# Substitutions in a minibinder against a grass rhodanese domain protein

A helical leucine lay at the heart of the modelled site on the target, a rhodanese domain-containing protein from Poaceae, where both the helix and the third strand of a 63-residue minibinder met its surface. All structures and binding outcomes described here came from computation rather than experiment.

Target sequence: MGSLRGGGGGGGGGGGGEYSKQEETERMVMRSVDAEEACALLSSGRHQYLDVRMWEDFDKGHVAGARNVPYYLSVTPRAKEKNPHFVQQVAALYDTHEPIIVGCRSGVRSKLATADLVAAGFKNVRNLEGGYLSLLRAANQQ

Starting binder: QVNVDLELRARDERRGDFPVVLEVVIPSGLSLAEAAEVRRRIREFLRERGIRERDVFYEFHYR

Co-folded model of the target and the binder:
């Protein structure tokens, strides 16, 4: 009925994809932003927020105007099922030059998602360090 | 060239900001160019019906 399949919420697996070569970092325009910078970019109206959490977490609370494309379809203590259509789903919703901030709960999963999008040809994507939790903390510090 | 089926339905649950669901049925393994065509088809479909993208929850299904 009206939702993408998703597992329980919560953090991604171990840190993984960062090991790679300095070439990847230098050749790809992959940037991270913190909560303060993300709020500024979103407030300007030019940046979109892509939420890569599972739908159940998205439905409990999300950035206004965000779209949800889960990076993992299910997460259990033993395994994570990656969305095999992640890039295609994002590309069906966003142009590859559109400015996008990619976020999950804590920033780990969305870093992987951002790397996948950059590798596929997205030109203006940024990972939100600290994830949705960091946005909530920043809002409470007012 | 891309086989895209689009269907709207009202959202049954009152959990989010999305009163409308768009079911998007597409082939798996799309290139970025094919995905851009899907995006164009979605936007035209919604525009023709006066539906804002911000009001839509997307469901993807594969053939």

That leucine, target Leu93, formed a patch with Gln89, Ala91 and Ala92, while target Trp55, Phe58 and His62 offered an aromatic surface. Each variant was made from, and compared with, the best design so far, called the incumbent. All substitutions were in the binder.

## Phe60→Leu

Phe60, on the third strand, rested against target Gln89, Ala92 and Leu93. If it became leucine, the complex was predicted to form far less readily. Leu60 kept Gln89 and Leu93 but lost Ala92, and binder Arg43 and Glu59 also lost contacts. The smaller, branched side chain probably covered this patch less well than a flat ring.

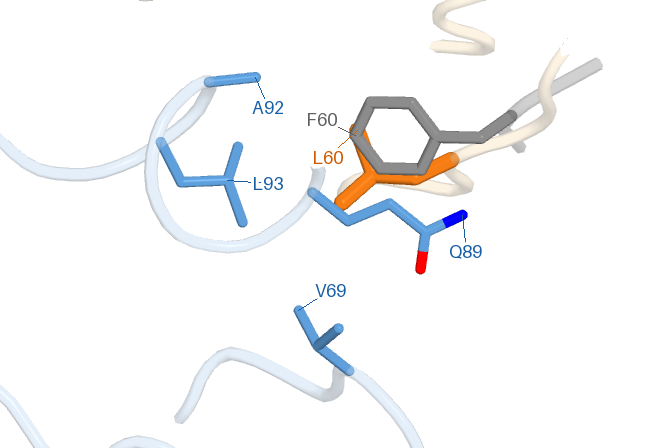
Phe60→Leu, with the old side chain in gray, the new one in orange, and target Val69, Gln89, Ala92 and Leu93 in blue. Throughout, dashed lines are the polar contacts of just the one model drawn; the text goes by what most predictions agree on, which may be fewer bonds.

## Phe60→His

Histidine replaced the same ring over target Gln89, Ala92 and Leu93. As for this substitution, the binder ended up binding far worse in the model. No reliable placement emerged, so new contacts could not be assigned. A polar ring plausibly suited the nonpolar alanine and leucine poorly.

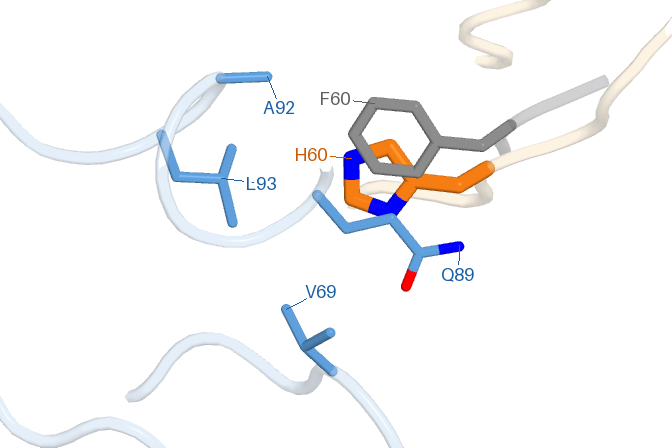
Phe60→His beside target Val69, Gln89, Ala92 and Leu93.

## Ala35→Phe

Ala35, on the binder's helix, touched target Ala91. Our model estimated that phenylalanine here diminished binding. Phe35 reached target Gln88, Ala91 and Ala92, but the binder shifted, gaining packing at Tyr62 and losing contacts at Arg43 and Glu59. The ring may have been too bulky to fit between the helices without moving them.

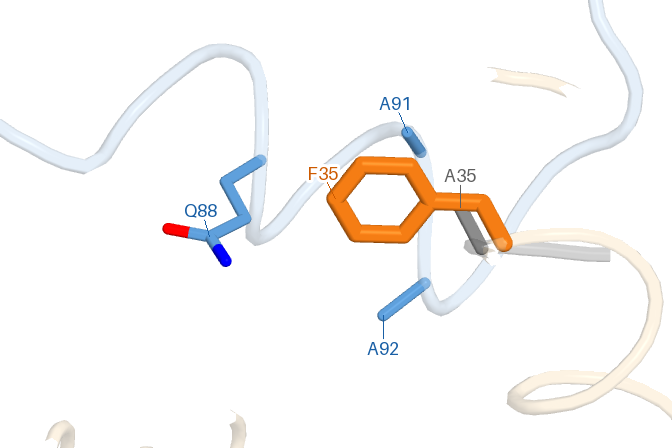
Ala35→Phe near target Gln88, Ala91 and Ala92, with the old binder laid onto the new pose.

## Glu59→Ile

Glu59, on the third strand, lay against target Ser3. With isoleucine in its place, predicted affinity fell. Ile59 made no lasting contact with the target, suggesting that the longer, polar glutamate better suited the target's amino-terminal segment.

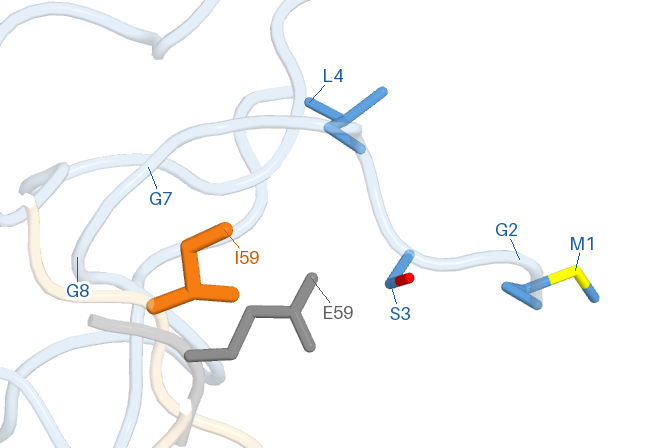
Glu59→Ile near target Met1, Gly2, Ser3 and Leu4.

## Phe60→Tyr

Tyrosine added a hydroxyl to the ring that covered target Gln89, Ala92 and Leu93. With this change, the complex was expected to form less readily. Tyr60 retained only Gln89, perhaps because its hydroxyl was awkward to bury. The penalty was milder than with leucine or histidine, consistent with a preference for a six-membered ring, ideally a nonpolar one.

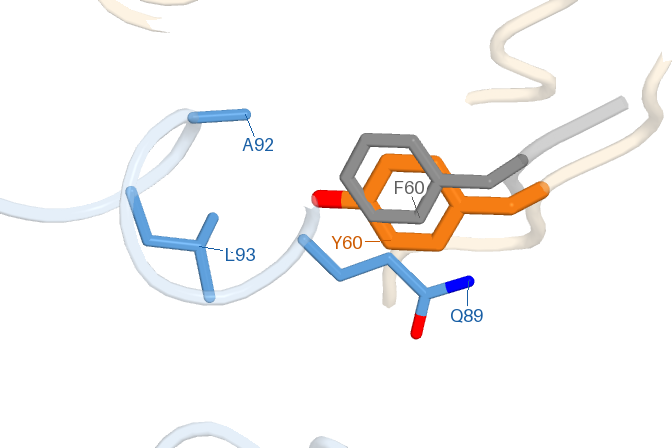
Phe60→Tyr beside target Gln89, Ala92 and Leu93.

## Arg9→Asp

Arg9, on the first strand, leaned on target Met1, and aspartate reversed its charge. The binder ended up with better predicted binding, and this variant became the incumbent.

Asp9 had no stable target partner. The binder settled differently, bringing its Phe18 onto target Trp55 and its Leu32 onto target Thr96. Binder Val38 left target Ala92, and binder Arg43 lost its links to target Leu93 and Glu98. The benefit was probably indirect, arising from the new placement.

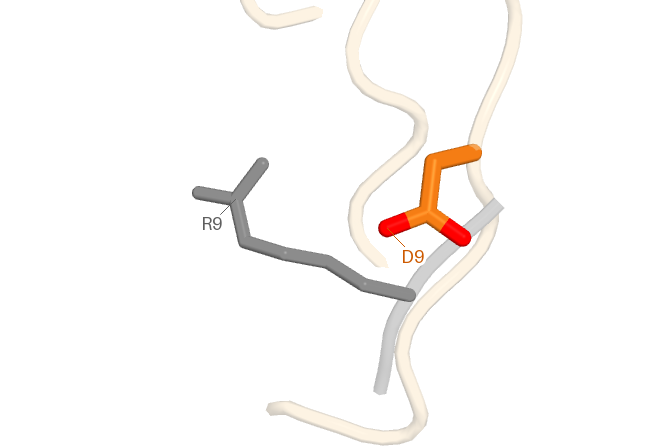
Arg9→Asp, with the old binder laid onto the new pose and no target residue near enough to draw.

## Tyr58→Phe

In the Asp9 incumbent, Tyr58 on the third strand sat against target Leu93. Our model estimated that changing it to phenylalanine greatly diminished binding. Phe58 still met Leu93, but the binder moved and its Leu32 left target Thr96. The hydroxyl evidently mattered, although it had formed no identified hydrogen bond with the target.

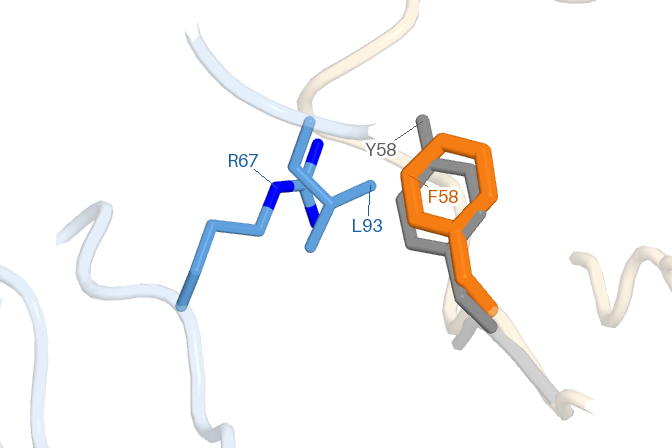
Tyr58→Phe beside target Arg67 and Leu93.

## Arg15→Tyr and Gly16→Ile

In a binder loop, Arg15 rested on target Trp55, and Gly16 grazed Trp55 and Asp59. When they became tyrosine and isoleucine, computed affinity fell sharply. The binder could no longer be placed with confidence. Losing glycine's flexibility may have strained the loop, but neither substitution was tested alone.

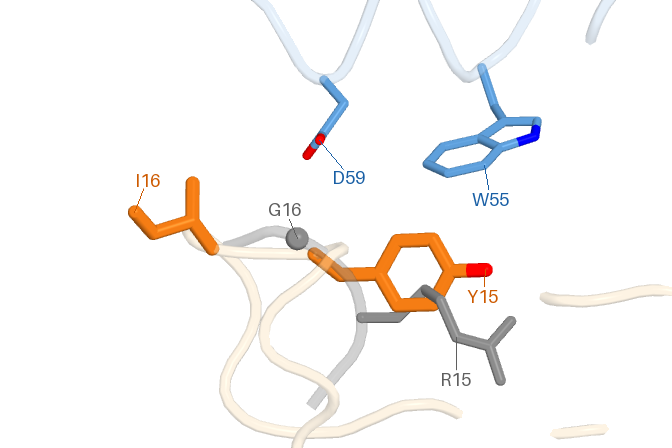
Arg15→Tyr and Gly16→Ile near target Trp55 and Asp59.

## Tyr58→Ile

Isoleucine replaced the tyrosine lying against target Leu93. The complex was then predicted to form less readily. Ile58 kept that contact, but the binder shifted, restoring contacts at Val38 and Arg43 while its Phe18 left target Trp55 and its Leu32 left target Thr96. Hydrophobic contact with Leu93 was apparently not enough, though the contacts did not explain why isoleucine cost less than phenylalanine.

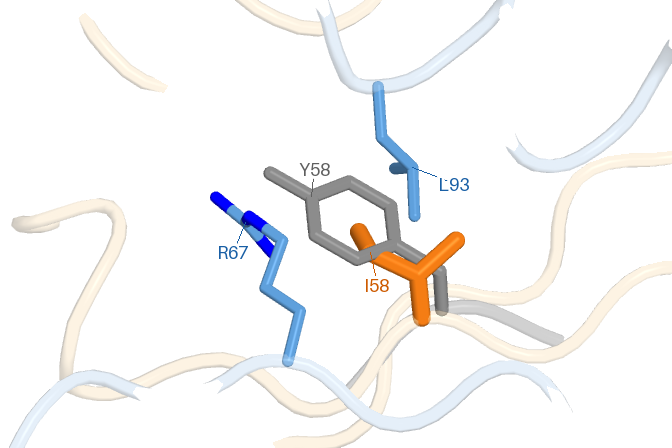
Tyr58→Ile beside target Arg67 and Leu93.

## Glu53→Asp and Arg54→Glu

In the loop before the third strand, Glu53 formed a salt bridge with target Arg67, and Arg54 brushed target Gly8. As for making them aspartate and glutamate, modelled binding ended up far worse. Asp53 kept the bridge, Glu54 found no steady partner, and the binder moved. The shorter acid or the neighbouring charge reversal could have been responsible.

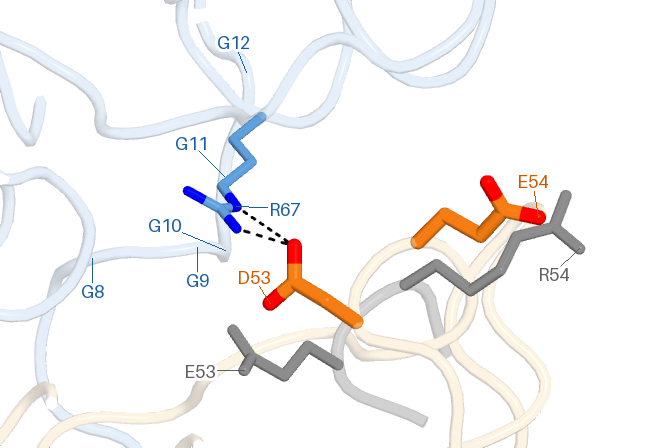
Glu53→Asp and Arg54→Glu near target Arg67 and the stretch from Gly8 to Gly12.

## Arg11→Val

Arg11, on the first strand, had paired with target Asp59 in the starting design but had no persistent target contact in the incumbent. Our model estimated that valine diminished binding. Val11 also stayed clear of the target, while binder Val38 regained target Ala92. These contacts did not explain the loss.

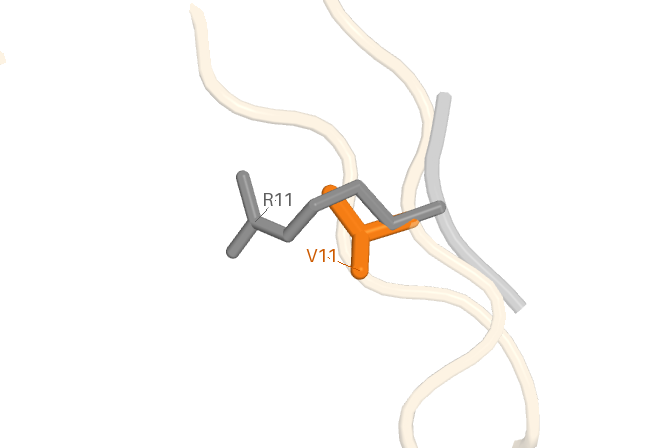
Arg11→Val, with no target residue close enough to draw.

## Phe57→Tyr

Phe57, on the third strand, lay against target Trp55. Through its replacement by tyrosine, predicted affinity rose, and the incumbent now carried Asp9 and Tyr57. The new ring kept the Trp55 contact and added no other. A hydroxyl may have suited a partly exposed position, but the contacts left the gain unexplained.

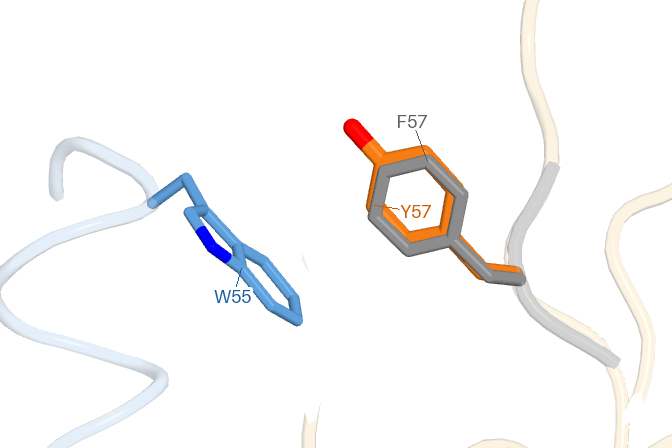
Phe57→Tyr beside target Trp55.

## Ala35→Leu and Arg39→Met

On the binder's helix, Ala35 touched target Ala91. Binder Arg39 hydrogen-bonded to the backbone of target Ala91 and Tyr94, lay along Ala92 through Asp95, and formed a salt bridge with Asp95. If the pair became leucine and methionine, the complex was expected to form far less readily.

Leu35 reached target Gln88, Ala91 and Ala92, while Met39 kept only Ala92. The binder shifted, making some new contacts but separating its Glu53 from target Arg67, its Phe18 from target Phe58 and its Phe60 from target Leu93. Methionine lacks arginine's charge and side-chain hydrogen-bond donors, a plausible cause that this variant did not isolate.

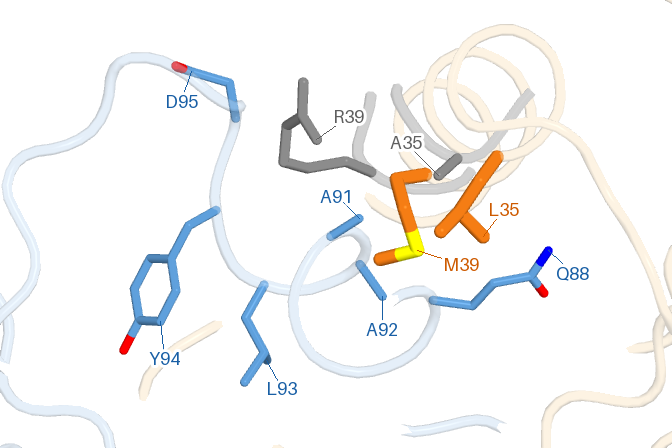
Ala35→Leu and Arg39→Met beside target Gln88 and Ala91 through Asp95.

## Tyr58→Phe alongside Tyr57

Tyr58, still against target Leu93, was changed to phenylalanine in the incumbent carrying Tyr57. The binder ended up with far worse predicted binding. Phe58 held Leu93, but binder Phe18 lost target Trp55. The result supported a role for the hydroxyl that the adjacent tyrosine could not fill.

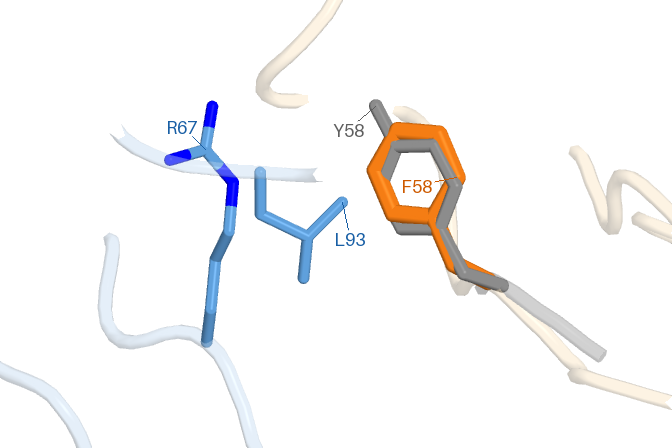
Tyr58→Phe with target Arg67 and Leu93.

## Val20→Tyr and Ile51→Val

Neither Val20, on the second strand, nor Ile51, in a loop, had a regular target contact. Our model estimated that changing them to tyrosine and valine diminished binding. Both new residues stayed off the target, although binder Tyr57 gained packing and a hydrogen bond with target Asn68. Either substitution may have disturbed the binder's own packing.

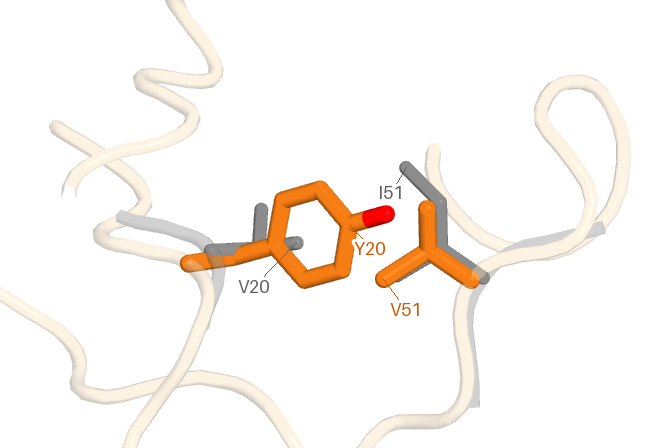
Val20→Tyr and Ile51→Val, with no target residue near enough to show.

## Ala35→Leu

Ala35, in contact with target Ala91, was now changed to leucine alone. Predicted affinity held roughly steady, and the incumbent was retained. Leu35 touched target Gln88 and Ala91, and the backbone of binder Gly29 hydrogen-bonded to Gln88. This tolerance suggested that the earlier paired loss stemmed from Arg39→Met, alone or in combination.

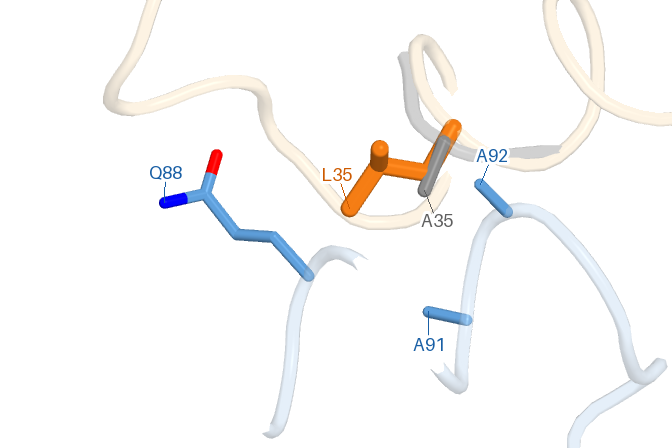
Ala35→Leu beside target Gln88, Ala91 and Ala92.

## Asp55→Lys

Asp55, in a binder loop, had no stable contact with the target. If it became lysine, the complex was predicted to form about as readily, so the substitution was not kept. Lys55 also lacked a target partner. Binder Arg43 regained its salt bridge with target Glu98, apparently to little net benefit.

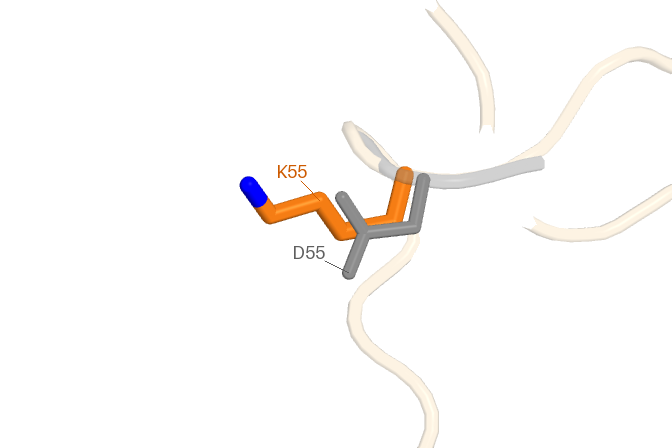
Asp55→Lys, with no target residue within drawing range.

## Ala35→Leu and Ile42→Met

On the binder's helix, Ala35 touched target Ala91 and Ile42 only skimmed target Ala92. As for making them leucine and methionine, the binder ended up binding better in the model and became the incumbent. Leu35 met target Gln88 and Ala91, and Met42 lightly touched Ala92 and Leu93. Because leucine alone had been neutral, the gain appeared to need methionine, whose flexible chain may have fitted the patch better. Whether it also needed leucine was untested.

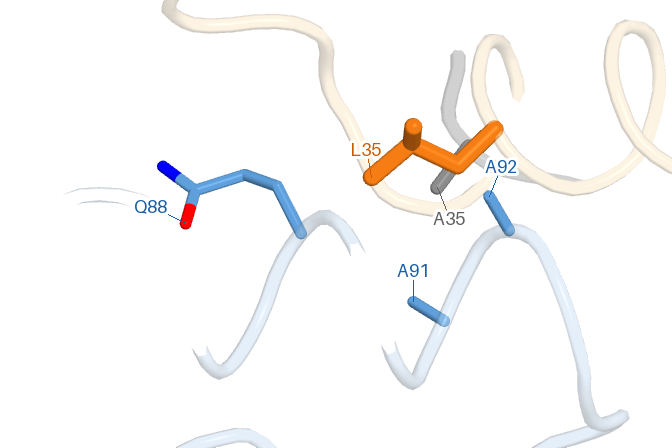
Ala35→Leu with target Gln88, Ala91 and Ala92.

## The resulting design

The best design combined Arg9→Asp, Ala35→Leu, Ile42→Met and Phe57→Tyr. It was predicted to bind far better than the starting binder, with a confidently modelled interface.

Final binder: QVNVDLELDARDERRGDFPVVLEVVIPSGLSLAELAEVRRRMREFLRERGIRERDVYYEFHYR

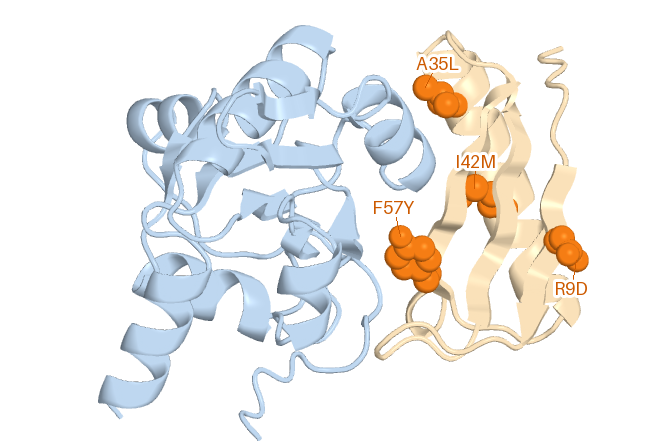
The whole final complex, with the target in pale blue, the binder in pale orange and the side chains that differ from the start as orange spheres.

## What the target wants from a binder

Around target Leu93, the predictions favored phenylalanine at binder position 60, tyrosine at 58, and arginine at 39 to engage the target's backbone and Asp95. Leucine at 35 together with methionine at 42 suited the same target helix. Against target Trp55, they favored tyrosine at binder position 57 and an unchanged Arg15–Gly16 loop. Aspartate was preferred to arginine at binder position 9, probably indirectly.

Other contacts were present but never tested singly. Binder Glu53 paired with target Arg67, binder Asp17 hydrogen-bonded to target His62, and binder Phe18 covered target Trp55 and Phe58. Binder Leu32 met target Thr96, and binder Tyr62 engaged target His85 and Gln89.

In the binder, the predictions disfavored smaller or more polar residues at 60, loss of the tyrosine at 58, phenylalanine at 35, isoleucine at 59 and valine at 11, as well as the paired substitutions tried at 15 and 16, 53 and 54, 35 and 39, and 20 and 51. Overall, they favored preserving Arg39, Tyr58 and Phe60 and refining the side chains around them.